User: The target is 5-carboxymethyl-2-hydroxymuconate Delta-isomerase from Pseudomonas aeruginosa.

Target sequence: MPHLVIEATANLRLETSPGELLEQANAALFASGQFGEADIKSRFVTLEAYRQGTAAVERAYLHACLSILDGRDAATRQALGESLCEVLAGAVAGGGEEGVQVSGGEEGVQV

Starting nanobody, numbered sequentially: EVQLLESGGGLVQAGDSLRLSCAASGRTSRIKMVGWFRQAPGKEREFVAAINLKGGITYYADSVKGRFTISRDNAKNTVYLQMNSLKPEDTAIYYCAAALFAAEKYFNLERVYLYWGQGTQVTVSS

This is the structural model for those sequences.
């Protein structure tokens, strides 16, 4: 069944609450037609220890990992990732500000 | 939690204009996109128009482009569908619907919209 984990560095500024972000993400996954409504499970995790790169600058990022069962083709996995990226980018203050990385990772296998 | 109420439907003659309203109430800050759909007797419900509330980008079905205009008044939490040059084939029940995310790729699919109004009848006589 689909599981979404959104991990964000503690210093990341969001335009929406984590709960609203999860609601938007679940709605986007349901809109794909790939999943039953009640089967979509998501959670938000604040990262207290994190590092991006080697430069001596403060950076913030967000990463999402969607885990689904086998059997979907690459185009479907890409579309799911793109939809999630749009939701996540819209939630980050300034929408794609430097120092924010958003990826709609799809594993396509086990977690 | 989000309720939608359509108004402005009625009986008009071909060539007339009509403006539909979709008033949103409840937790309206969650709404990111509003769409209009219609269902004629004996037909499947079809997409008419949508508006992305964040940037104001609009989308139209080919059958209504140039005749219909979707717009919004964020202060009143209301979306409008201005319907000009109406034809008998525009006769349908018109539904407004709300989505919790801006679905740029899937704006015309019903499953994108989680909240729906009860519909308002538009009848266009020849």

Model: The structures and binding effects described here, however plausible, are computed rather than measured.

User: What does F107Y do in the binder's CDR3?

Model: It is predicted to be neutral, so the starting design remains the parent. F107 has no consistent contact with the target, and the variant's pose is too uncertain to show what the added hydroxyl does.

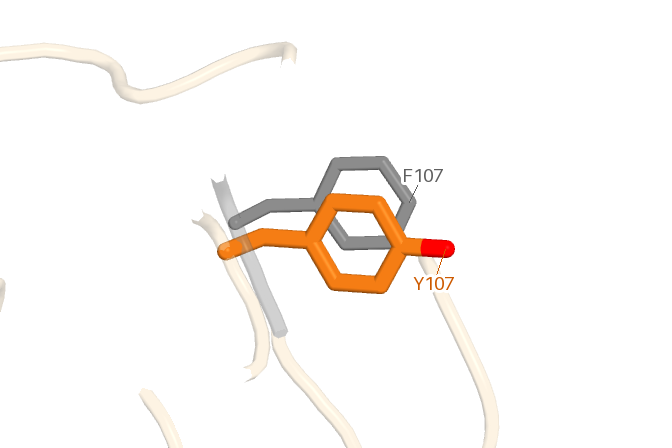
F107Y, with no target residue near enough to draw; close-ups show the old side chain in gray, the new in orange and target residues in blue. Only one of the repeated predictions is pictured each time, with dashes for its possible hydrogen bonds; the text follows the consensus of the predictions, so the two can differ.

User: What about L100R, also in CDR3?

Model: Predicted affinity decreases. L100 rests against the target's helical residue E23, while R100 cannot be placed reliably. Arginine might seem a natural partner for glutamate, but this position may need a compact, nonpolar side chain.

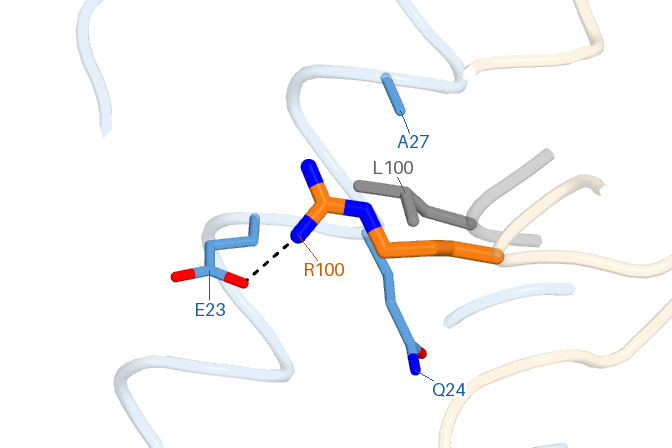
L100R beside target E23, Q24 and A27.

User: And R30E in CDR1?

Model: This variant comes out behind in the prediction. R30 forms a salt bridge with target E23. The new pose is uncertain, but reversing the charge presumably replaces attraction with repulsion.

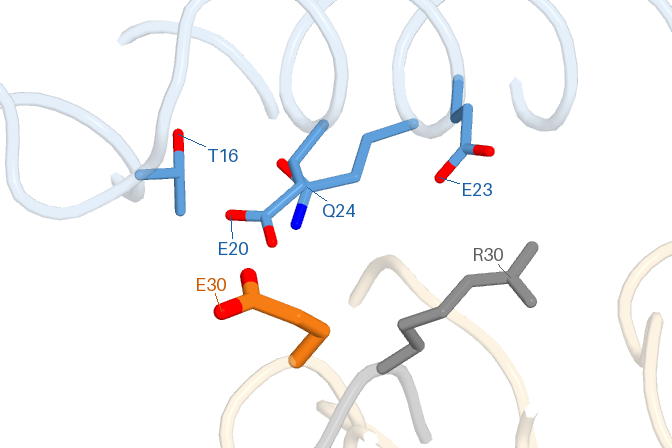
R30E with target T16, E20, E23 and Q24.

User: How does R111G in CDR3 fare?

Model: It is predicted to be deleterious. R111 hydrogen-bonds to the backbone of target A31 and S32 and lies against A31 and G33, where a helix ends. No dependable pose emerges for the variant, but glycine has no side chain to supply those interactions.

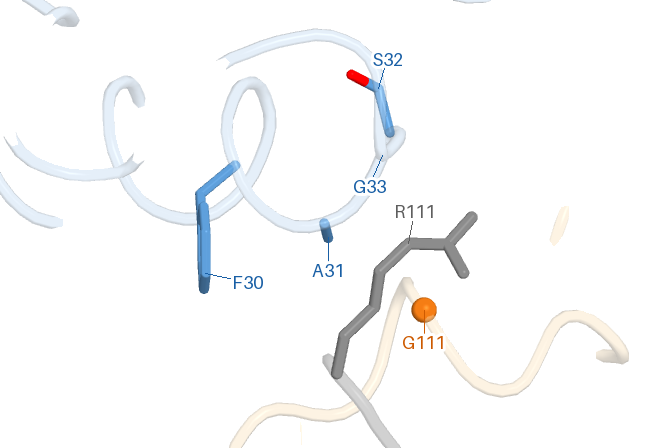
R111G near target F30, A31, S32 and G33.

User: What happens with A103S+E104S in CDR3?

Model: The modelled interaction gets stronger, and this variant becomes the parent. E104 sits close to the like charge of target E86, whereas S104 hydrogen-bonds to E86 through both backbone and side chain. Position 103 goes from no stable contact to grazing E86, and binder K105 now leans against target E82. Trading repulsion for hydrogen bonds is a plausible explanation, though the two mutations are not tested separately.

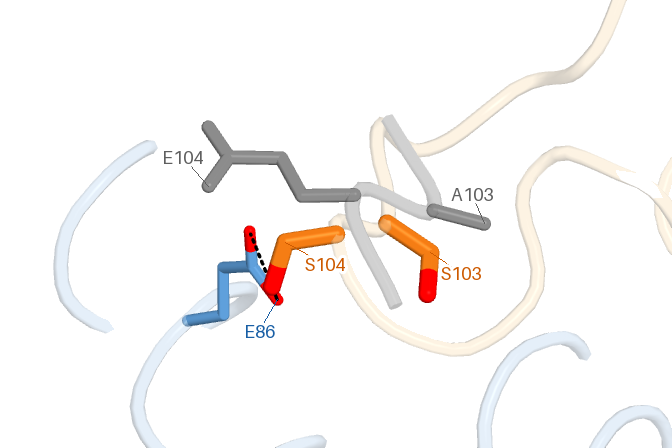
A103S+E104S beside target E86.

User: What about A102F in the same loop?

Model: It is predicted to be tolerated, without a clear gain, so the parent keeps A102. Both alanine and phenylalanine only brush target E86. Binder K105 picks up a contact with target A79, but the ring itself seems to find little to cover.

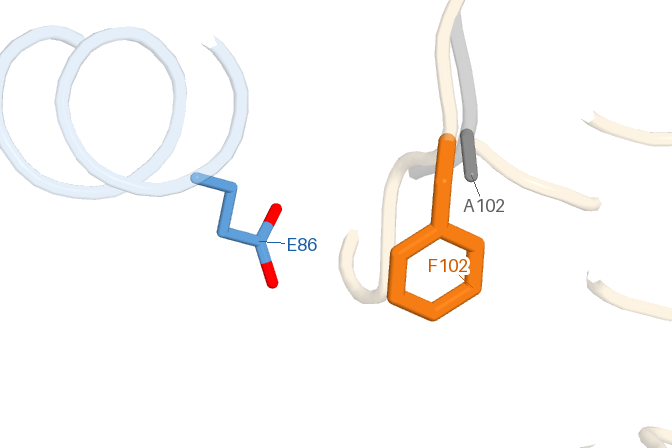
A102F near target E86.

User: And K105L, further along CDR3?

Model: Predicted affinity increases, and L105 is carried forward. K105 lies against target E82 and forms a salt bridge with it. Leucine gives up that bridge and settles against A79, E82 and S83 on the same helix. Covering this patch with a nonpolar side chain appears to be worth more than an ion pair that must compete with water.

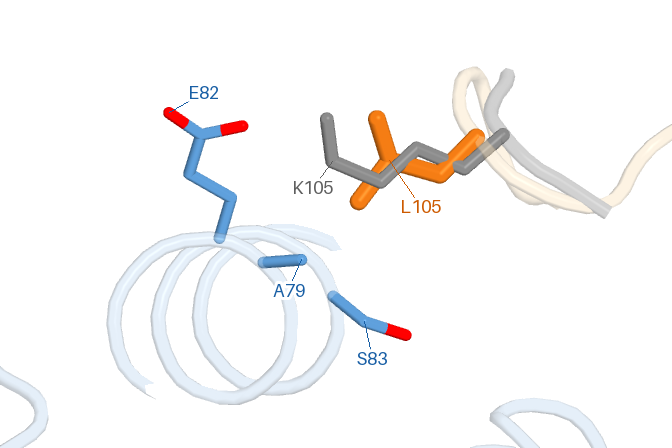
K105L against target A79, E82 and S83.

User: What does F101Y+L105R do in CDR3?

Model: The pair is predicted to be damaging. Y101 keeps the phenylalanine's contacts with target Q24, A27, A28 and V87. R105 touches A79 and restores the E82 salt bridge, but loses leucine's close fit against E82 and S83. The cost could come from that loss, from bringing a hydroxyl into the largely nonpolar site around 101, or from both.

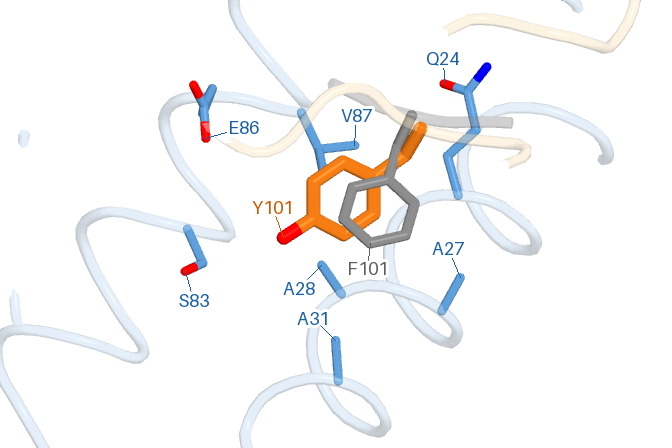
The F101Y mutation of this pair, with target Q24, A27, A28, A31, S83, E86 and V87.

User: How about S104I?

Model: The modelled interaction gets weaker. Isoleucine keeps the backbone hydrogen bond to target E86, but replaces serine's side-chain hydrogen bond with simple packing. A carboxylate is probably better served by a hydroxyl than by a hydrocarbon.

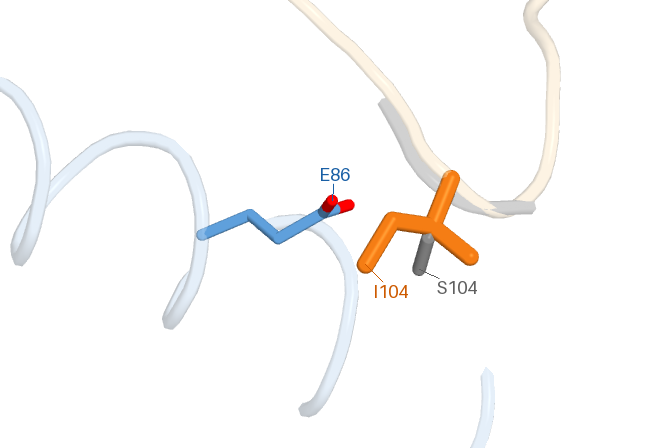
S104I beside target E86.

User: And the smaller S104V?

Model: It also comes out behind the parent in the prediction. Valine likewise retains the backbone bond and presses against E86 without a side-chain hydrogen bond, and binder L105 loses contact with target S83. Both results point to the value of serine's hydroxyl, although branching near the backbone could also hinder either replacement.

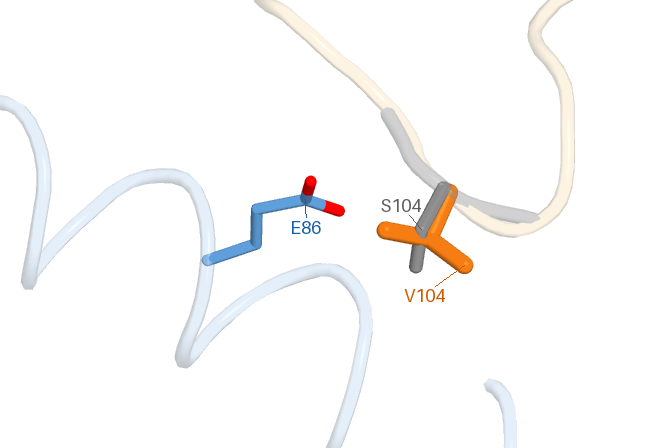
S104V beside target E86.

User: What does N52K do in CDR2?

Model: It is predicted to be beneficial and joins the parent. N52 makes no lasting target contact, while the longer, positive lysine reaches E86 and forms a salt bridge. Unlike the charged residues at 105, it apparently adds an ion pair without sacrificing useful packing.

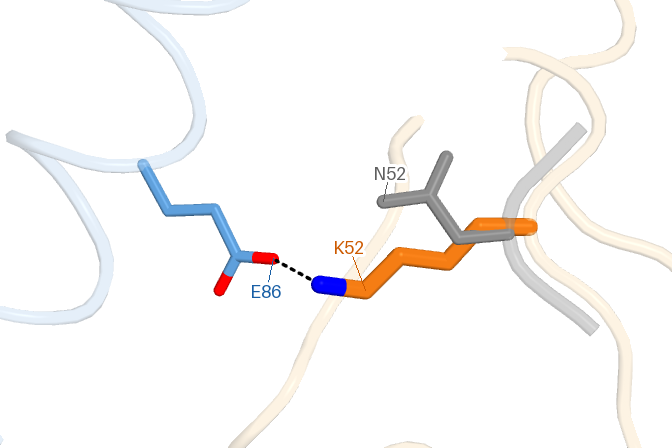
N52K with target E86.

User: What about L109D in CDR3?

Model: Predicted affinity decreases sharply. Leucine and aspartate both only skim target A31, and binder R30 even gains a salt bridge with target E20, so the contacts do not explain the drop. Leucine may support the shape of CDR3, or an extra negative charge may be unwelcome near this acidic surface.

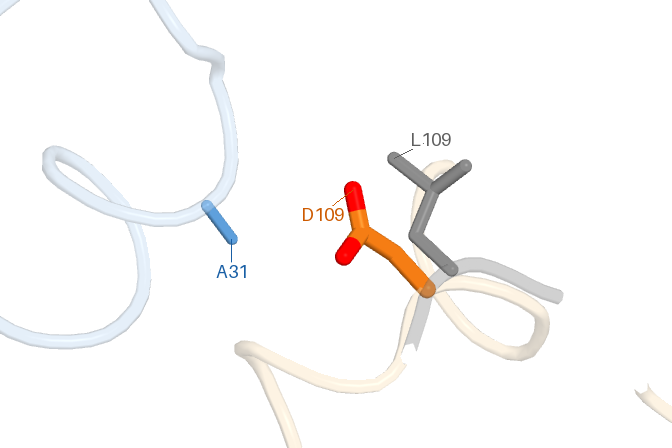
L109D near target A31.

User: And R111P?

Model: This mutation is predicted to be deleterious. In the current parent, R111 lies against target A31 and hydrogen-bonds to its backbone. Proline makes only glancing contact with F30 and A31, and a new salt bridge from binder R30 to target E20 evidently does not compensate. Like glycine, proline lacks arginine's reach and side-chain donors, and either could also alter the loop's shape.

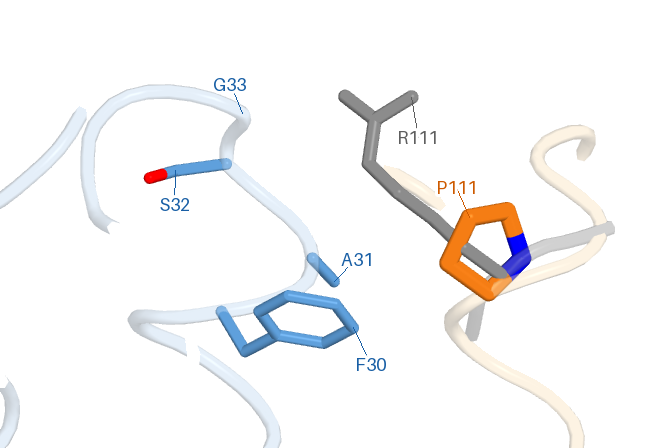
R111P near target F30, A31, S32 and G33.

User: How does L100I fare?

Model: It is predicted to be advantageous, and the variant becomes the parent. L100 rests against target E23 and makes a backbone hydrogen bond to Q24. Isoleucine preserves both and also fits against Q24. The chemistry is nearly unchanged, so the gain probably comes from where the side chain branches.

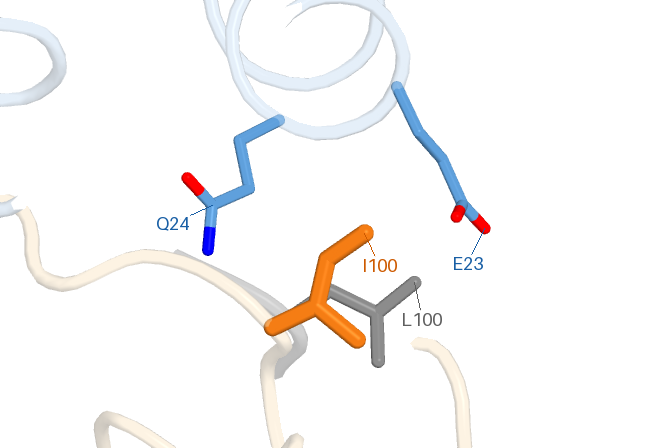
L100I against target E23 and Q24.

User: What about L114R, near the end of CDR3?

Model: Predicted affinity is essentially unchanged, and the parent keeps L114. Leucine has no persistent target contact, whereas arginine forms a salt bridge with E23. That glutamate already pairs with binder R30, which may be why another partner adds little.

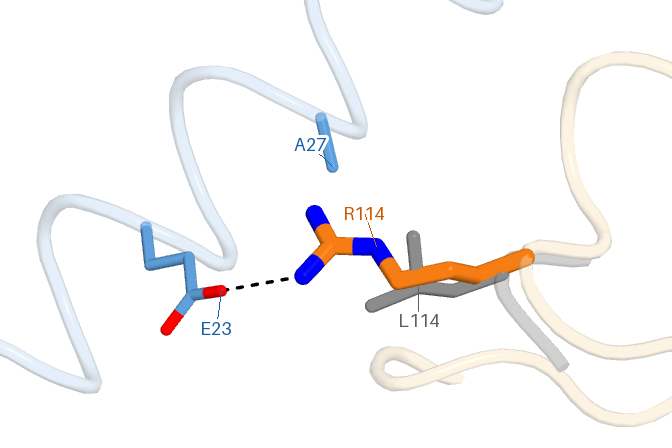
L114R with target E23 and A27.

User: And F101Y+S103A?

Model: The modelled interaction gets weaker, so the parent stands. Y101 again contacts target Q24, A27, A28 and V87 as phenylalanine does, and A103 grazes E86 as serine does, but binder L105 loses its contact with S83. Both variants containing Y101 fall behind, which casts suspicion on its hydroxyl, though neither isolates that mutation.

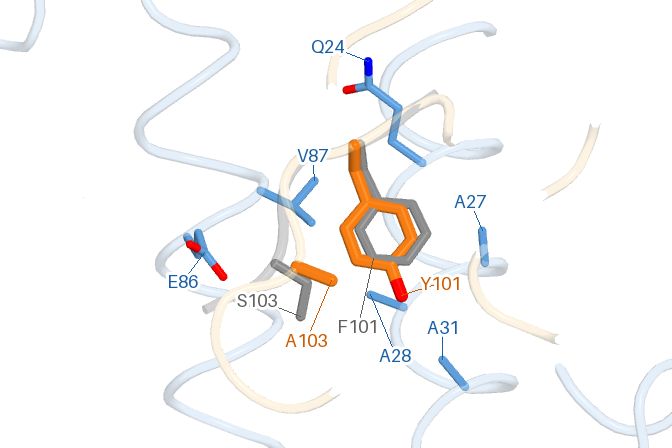
F101Y+S103A with target Q24, A27, A28, A31, E86 and V87.

User: Which design is best overall?

Model: The one carrying N52K+L100I+A103S+E104S+K105L. It comes out far ahead of the start in the prediction, with a confidently modelled interface.

Its sequence is: EVQLLESGGGLVQAGDSLRLSCAASGRTSRIKMVGWFRQAPGKEREFVAAIKLKGGITYYADSVKGRFTISRDNAKNTVYLQMNSLKPEDTAIYYCAAAIFASSLYFNLERVYLYWGQGTQVTVSS

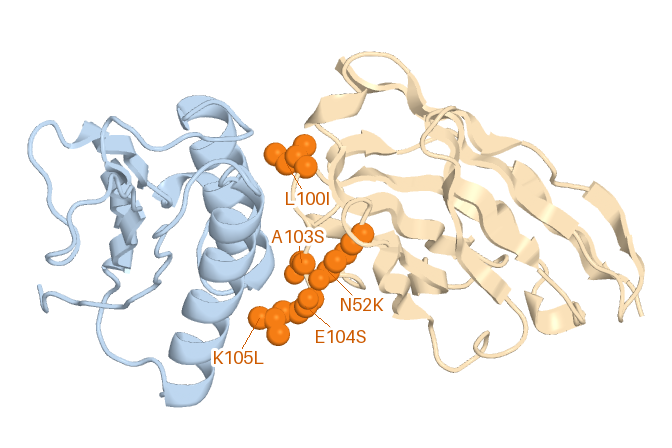
The final complex, with the target in pale blue, the binder in pale orange and side chains that differ from the start as orange spheres.

User: What does this target want from a binder?

Model: The predictions favor nonpolar side chains against its helices, with positive or hydrogen-bonding partners for selected glutamates. CDR3 supplies the packing: branched I100 against target E23 and Q24, aromatic F101 against Q24, A27, A28 and V87, and aliphatic L105 against A79 and S83. Binder Y106, never varied here, covers target A31, S32 and S83.

For polar contacts, the predictions favor positive R30 opposite target E23, and positive K52 with small, hydroxyl-bearing S104 opposite target E86. At binder position 111 they favor a long hydrogen-bond donor, with arginine finally lying against target F30 and A31 and bonding to the F30 backbone.

They argue against acidic residues at binder positions 30 and 109, and probably 104, as well as arginine at 100, branched hydrocarbons at 104, and glycine or proline at 111. Tyrosine at 101 remains suspect. A salt bridge alone does not ensure a predicted gain: it helps at 52, adds little at 114, and is outdone by leucine's packing at 105.